# Shaping a minibinder against the PC4 C-terminal domain

The starting design is a 79-residue helical minibinder that lays its first and fourth helices against a largely nonpolar face of its target, a transcriptional coactivator p15 (PC4) C-terminal domain-containing protein.

Target sequence: MDYKIIEELATLSTDSKGRKKKLIKISWYGKEPGYEIRTFDKDGTPLKRAMLTEDEYQELAKFMIGNY

Starting design: SNKKYQKYLIEVMKLVAKKLLREAGASQEEVDAVDEDMPPEEVVSRLKSVLSSVDPELKKKIEKQAGIMEALIALMKAQ

Co-folded model of the target and the binder:
């Protein structure tokens, strides 16, 4: 995969296997960066886009309230 | 089950958008137009509509927040 993480804005959760769901700014294949929410494995490799739990929605709301 | 949390997140987007519209010099009528019934896509559109009329520092802030909101909308549609 060809990507560059420009910014990590928030970590929404970490599971028992060390996988993290994060709000990030990312560029894919040298394209214009955009924001997305994505799961990463313990080594930092991006996985499929995430389904969110109720607690993860709450973490997103806290981020938005605290960082605008 | 997640609909309540998605609705809450949309309400938070609207709070943030109203604050940014006020910082951009929007009238109270323009701010109040962002109401309970406004679709989140329209909220982002209204926020983007002020980009040409704000100073570069505020423009960057608004672009960042609009981009984050677009990512959240796309996520909610995928749930």

Binder helix 1 follows the target's helical stretch from E54 to I65 and reaches the target's Y68. Helix 4 covers the target's L60 and M64 and its strand residues L9, Y35 and I37. Near the two ends of the binder, N2 and Q79 hydrogen-bond to the backbone of a target loop.

All structures and outcomes here are computed predictions, plausible but not verified by experiment. Each step makes substitutions in the current lead, the best design so far, and is compared with it.

## Helix 4 and the C-terminus

The first step is Q79→M. The binder's terminal glutamine hydrogen-bonds to the backbone of target A50 and L52 and rests against M51. Compared with the starting design, the variant is predicted to bind far more weakly. No reliable placement on the target emerges. Methionine has a similar reach but no amide, so the missing hydrogen bonds are a likely cause.

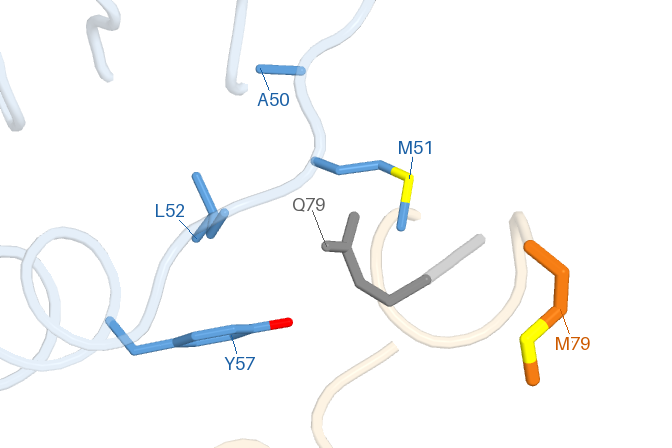
Q79→M beside target A50, M51, L52 and Y57, with the old side chain gray, the new one orange and target residues blue. The close-ups each come from a single predicted structure, whose polar contacts are dashed; the text follows the consensus of the predictions, so the two can differ.

The next step pairs I68→M with L75→I. Binder I68 touches target L9 and Y35, while binder L75 touches target I37 and L52. For this pair, the predicted verdict on binding is unfavorable. Both positions remain hydrophobic, which suggests that shape matters, but the modelled complex is too uncertain to show which change is at fault.

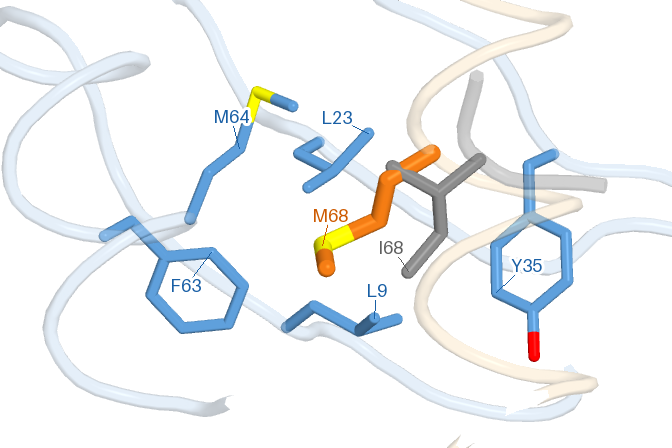
I68→M with target L9, L23, Y35, F63 and M64.

L75→I is then tested alone, moving the branch point of the side chain that meets target I37 and L52. The computed call is essentially no change in binding, and the starting design stays the lead. Isoleucine keeps both contacts, while binder L72 trades target M64 for Y57. This tolerance points to I68→M as the likelier problem in the previous pair.

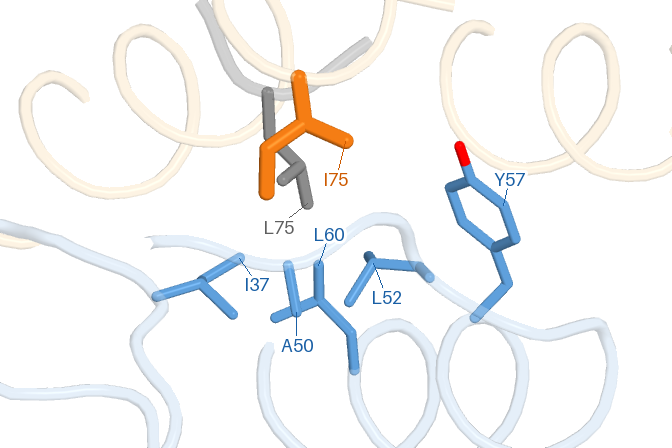
L75→I with target I37, A50, L52, Y57 and L60.

## The target's helix and strands

In helix 1, Y5→L is combined with Y8→F. Binder Y5 lies across target E54, Y57 and Q58, and binder Y8 meets target A61. With both in place, binding is expected to be weaker than for the current lead. The model finds no dependable arrangement, so the loss of the ring at position 5 cannot be separated from the loss of the hydroxyl at position 8.

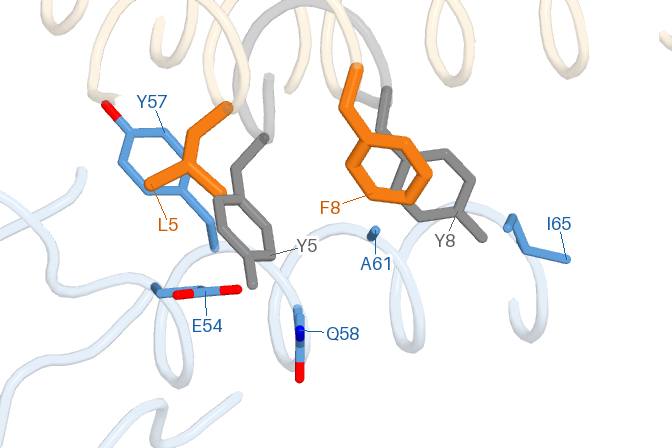
Y5→L and Y8→F with target E54, Y57, Q58, A61 and I65.

I68→N puts an amide in place of the binder isoleucine that contacts target L9 and Y35. According to the prediction, this makes the binder much worse at holding the target. Its position on the target becomes uncertain. Asparagine probably pays to shed water against a nonpolar patch and gains little in return. Together with the methionine variant, this suggests a need for both hydrophobicity and the right shape.

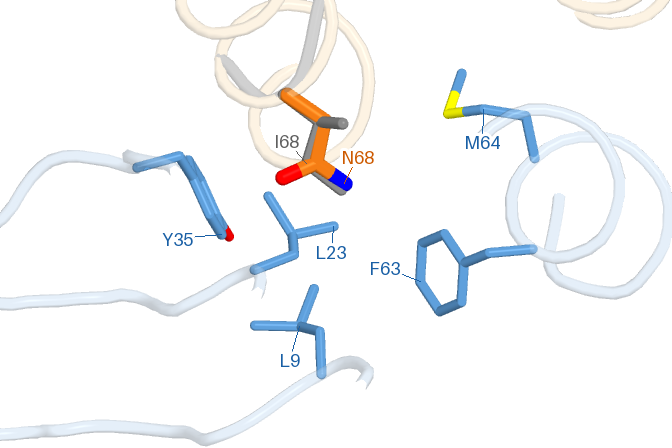
I68→N, laid onto the earlier design's pose, with target L9, L23, Y35, F63 and M64.

Y5→N and Q79→I come together, replacing the ring over target E54, Y57 and Q58 and the amide bonded to the target's loop backbone. Against the current lead, the variant is predicted to bind far more weakly. No trustworthy complex is found. Isoleucine, like methionine, cannot supply glutamine's hydrogen bonds, although the change at position 5 may also contribute.

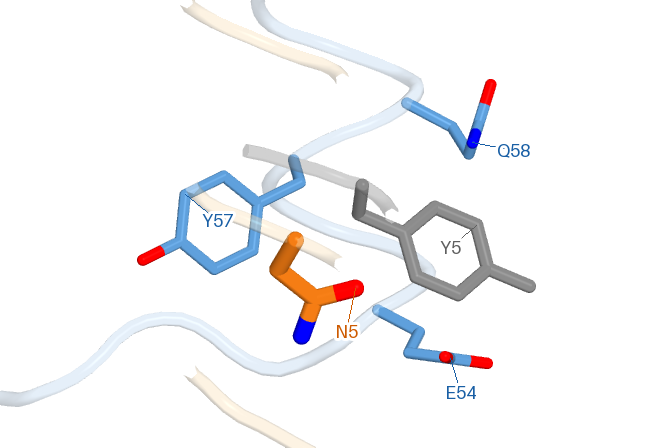
Y5→N with target E54, Y57 and Q58.

L75→W enlarges the binder side chain resting on target I37 and L52. The modelled verdict on binding is unfavorable. Tryptophan keeps those contacts, reaches target M51 and Y57, and hydrogen-bonds to the A50 backbone, but binder Q79 loses its contact with M51. The large ring may be crowding the terminal glutamine. A residue can touch more of the target without improving the interface as a whole.

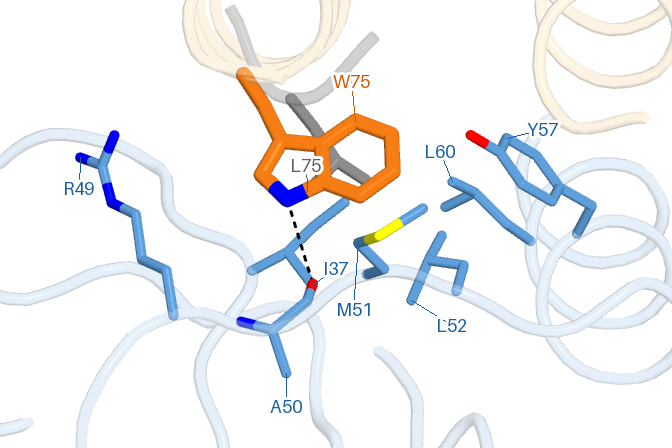
L75→W with target I37, A50, M51, L52 and Y57.

Y5→G is paired with K64→L. The first removes the side chain over target E54, Y57 and Q58. The second replaces a binder lysine that leans on target Y35 and forms a salt bridge with target E7. The predicted call is a gain in binding, and this variant becomes the current lead.

Glycine only grazes E54 and Y57, and leucine keeps the Y35 contact without the salt bridge. Binder Q65 gains a hydrogen bond to the backbone of target M64, while binder I68 loses target L9 and Y35, and binder L72 loses target L60. These contacts do not readily explain the gain, and neither substitution can take the credit alone.

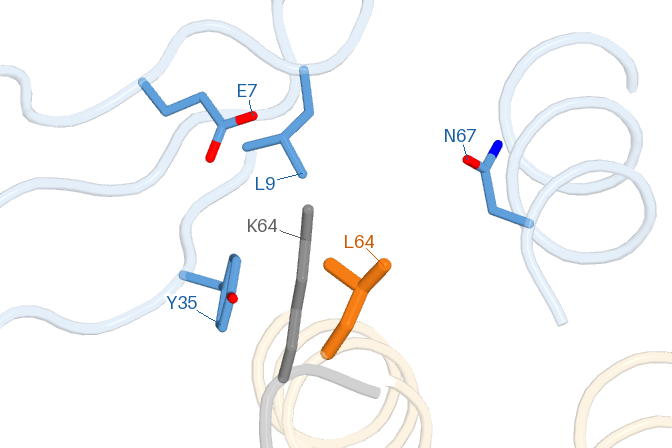
K64→L with target E7, L9, Y35 and N67.

## The target's C-terminal end

Q65→W replaces a binder glutamine that now hydrogen-bonds to the backbone of target M64 and N67 and touches M64 and Y68. With tryptophan in place, binding is predicted to be far stronger, and the variant takes over as the current lead.

The indole lies against target F63, M64, N67 and Y68. Binder L15 also meets target Y68, and binder I68 and L72 recover target Y35 and L60, although some other contacts lapse. A broad, rigid ring probably covers enough aromatic and nonpolar surface here to outweigh the lost hydrogen bonds.

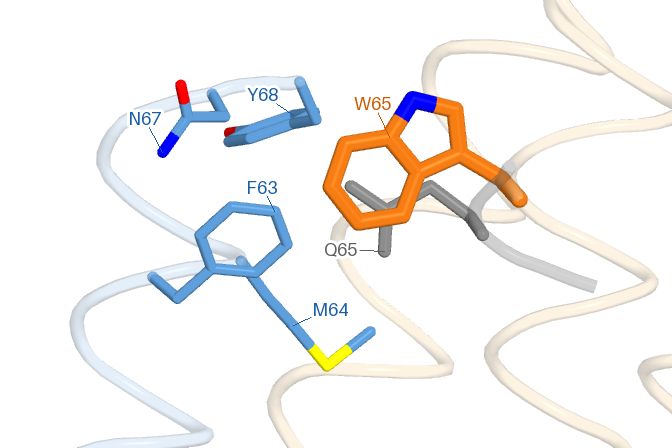
Q65→W with target F63, M64, N67 and Y68.

W65→S swaps that ring, spread over target F63, M64, N67 and Y68, for a small polar group. According to the prediction, the binder becomes much worse at holding the target, so W65 stays. Serine merely brushes target M64, and binder L15 loses target Y68. Binder I68 shifts toward target L23, F63 and M64, apparently without compensating. This supports the inference that the site rewards broad coverage.

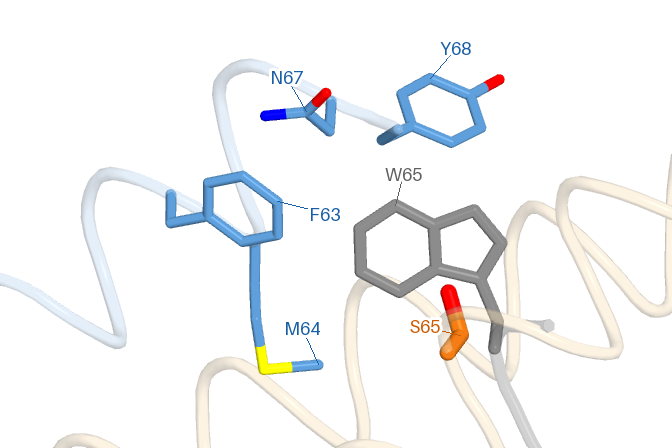
W65→S with target F63, M64, N67 and Y68.

## The target's loop and Y57

N2→E changes a binder residue that hydrogen-bonds to the backbone of target L52 and touches E54 and Y57. Relative to the current lead, the variant is expected to bind more weakly. Glutamate makes no lasting contact with the target. It is longer than asparagine, lacks its hydrogen-bond donor and may be repelled by target E54.

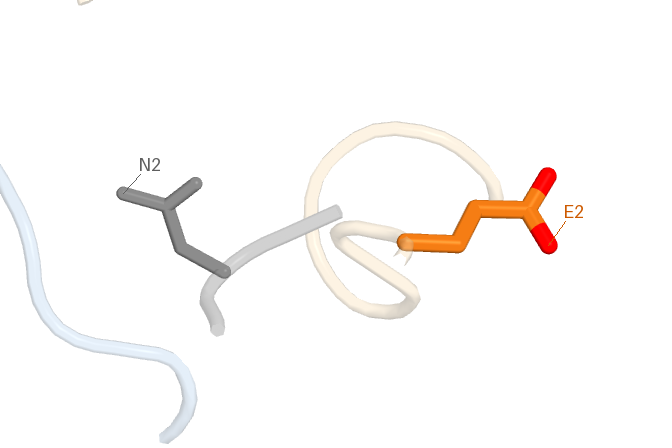
N2→E, with the old binder laid onto the new pose and no target residue close enough to be drawn.

Q6→F replaces a binder glutamine that both rests on target Y57 and hydrogen-bonds to it. The computed verdict on binding is strongly unfavorable. Phenylalanine still touches Y57 but cannot form the bond. Binder M76 loses Y57, and binder Q79 exchanges its bond to the A50 backbone for one to Y57. The polar link from position 6 may help organize this corner of the interface.

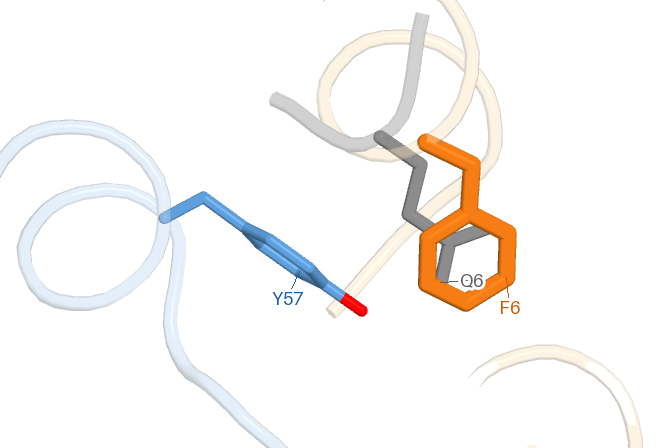
Q6→F with target Y57.

Q79→A shortens the terminal residue that bonds to the backbone of target A50 and L52 and touches M51. The predicted call is a large loss of binding. Alanine has no persistent target contact, and binder M69 and M76 lose target M64 and Y57, respectively. The glutamine seems to help seat the end of helix 4.

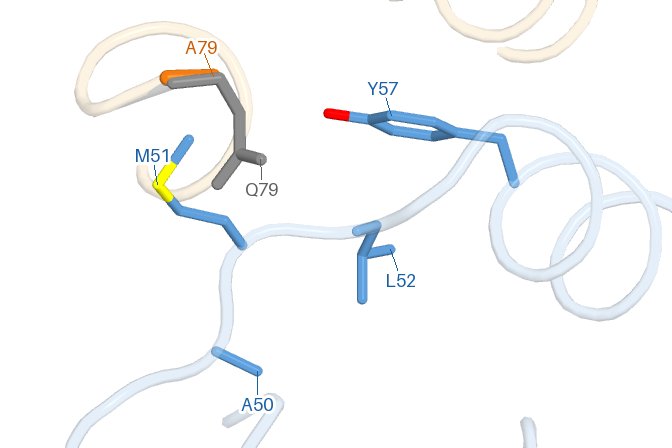
Q79→A with target A50, M51, L52 and Y57.

Q79→H offers a polar ring to the same target residues, A50, M51 and L52. With histidine in place, modelled binding is weaker than for the current lead, though the drop is milder than with alanine. Histidine keeps the M51 contact but makes neither backbone bond. Glutamine's flexible amide probably reaches partners that a rigid ring cannot.

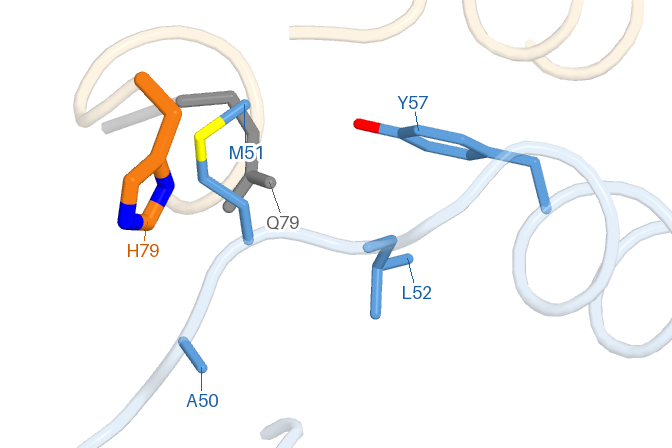
Q79→H with target A50, M51, L52 and Y57.

## The faces of helices 1 and 4

Q6→L is combined with A71→R. Binder Q6 supplies a hydrogen bond to target Y57, and binder A71 sits against target Y35. According to the prediction, the pair makes the binder much worse at holding the target. Leucine touches Y57 without bonding to it. Arginine bonds to the Y35 backbone and touches Y35 and E36, but brings its positive charge near target R49. The lost bond, the repulsion or both could be responsible.

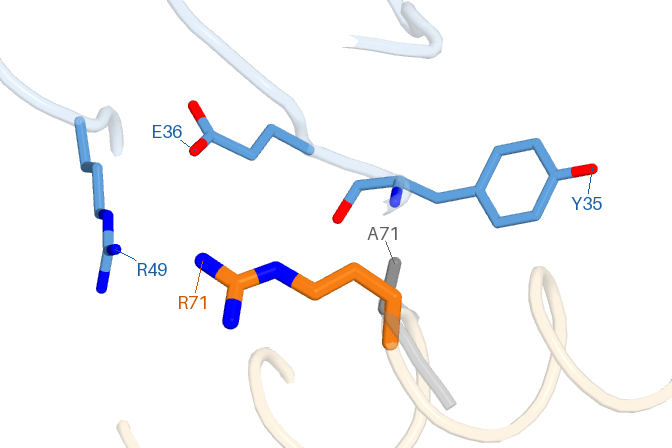
A71→R with target Y35, E36 and R49.

G5→L restores a side chain where the current lead's backbone hydrogen-bonds to target E54. The variant is predicted to bind far more weakly than that lead. Leucine touches E54 and Y57, but the backbone bond disappears, and binder Y8, W65 and M69 lose target Q58, F63 and M64, respectively. Glycine may permit a close approach of helix 1 that a side chain obstructs.

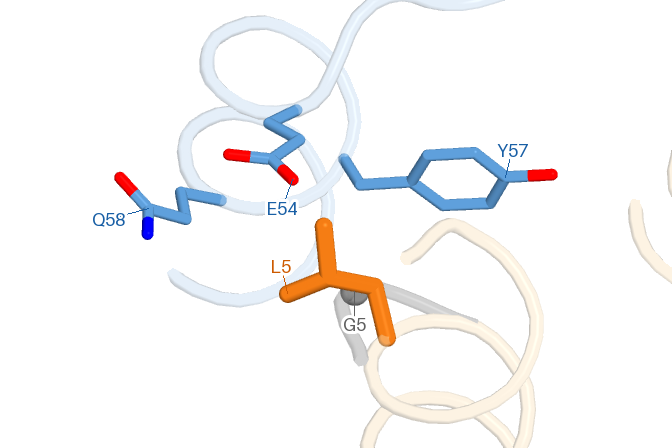
G5→L with target E54, Y57 and Q58.

A71→S adds a hydroxyl to the small binder residue against target Y35. The expected verdict on binding is unfavorable. Serine keeps that contact and bonds to the Y35 backbone, but binder L72 loses target M64 and binder Q79 loses its bond to A50. As with arginine, a new local bond comes with losses elsewhere, perhaps because helix 4 shifts.

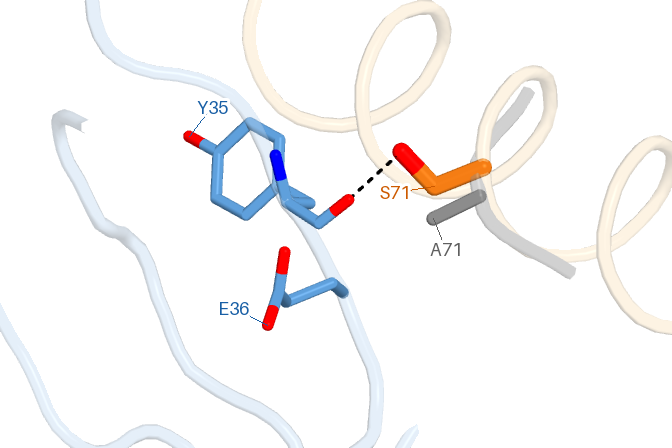
A71→S with target Y35 and E36.

L72→I reshapes the binder side chain that meets target I37, L60 and M64. The computed call is a gain in binding, and this variant becomes the current lead. Isoleucine keeps L60 and M64 but gives up I37, while binder I68 reaches target L23 and binder L75 reaches target Y57. Branching closer to the backbone may let its neighbors settle more snugly.

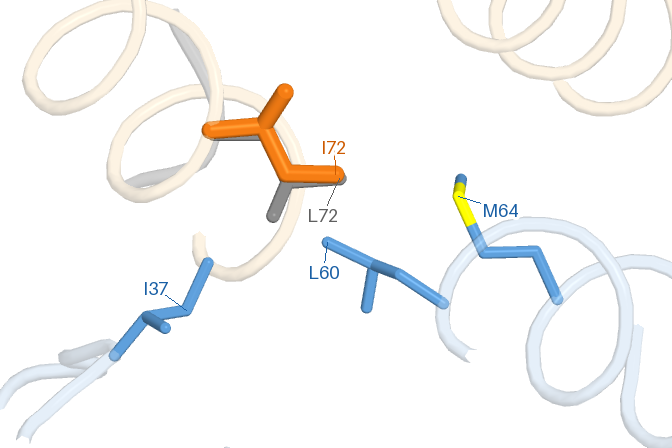
L72→I with target I37, L60 and M64.

## What the target asks of a binder

The best design overall carries Y5→G, K64→L, Q65→W and L72→I. It is predicted to bind far better than the starting design, with a confidently modelled interface.

Final design: SNKKGQKYLIEVMKLVAKKLLREAGASQEEVDAVDEDMPPEEVVSRLKSVLSSVDPELKKKIELWAGIMEAIIALMKAQ

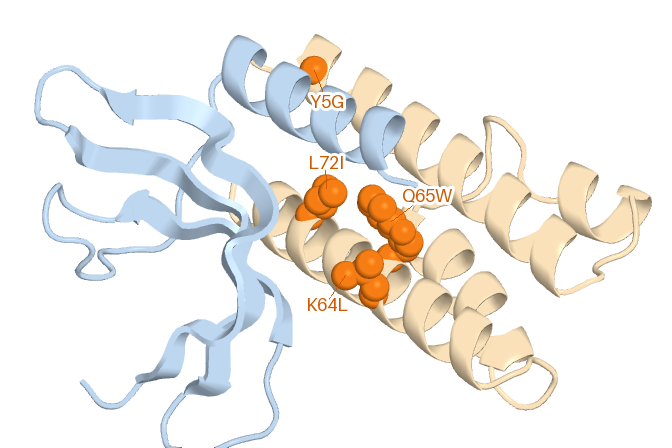
The whole final complex, with the target pale blue, the binder pale orange and side chains that differ from the start as orange spheres.

The predictions favor a hydrophobic helix 4 with carefully matched shapes. Binder position 65 does best with a large aromatic group against target F63, M64, N67 and Y68. Isoleucine suits position 68, over target L9, L23 and Y35, and position 72, over target L60 and M64. Position 75 accepts leucine or isoleucine, and position 71 favors alanine. Leucine at 64 is compatible with target Y35, though its own contribution is unresolved.

On helix 1, glycine at position 5 is favored for a close approach to target E54. Binder L9, V12 and V16 line the target from Y57 to Y68 but were never varied.

Around the target's loop and Y57, the predictions favor amides: binder N2 bonded to the L52 backbone, Q6 bonded to Y57, and Q79 against M51. In the final model Q79 bonds to Y57 rather than the loop backbone, so its exact partner may vary.

The changes to avoid are replacing those amides, putting small polar residues at binder positions 65, 68 or 71, and adding bulk at 75 or at the glycine in position 5. An extra contact or hydrogen bond is favored only when the rest of the interface stays well seated.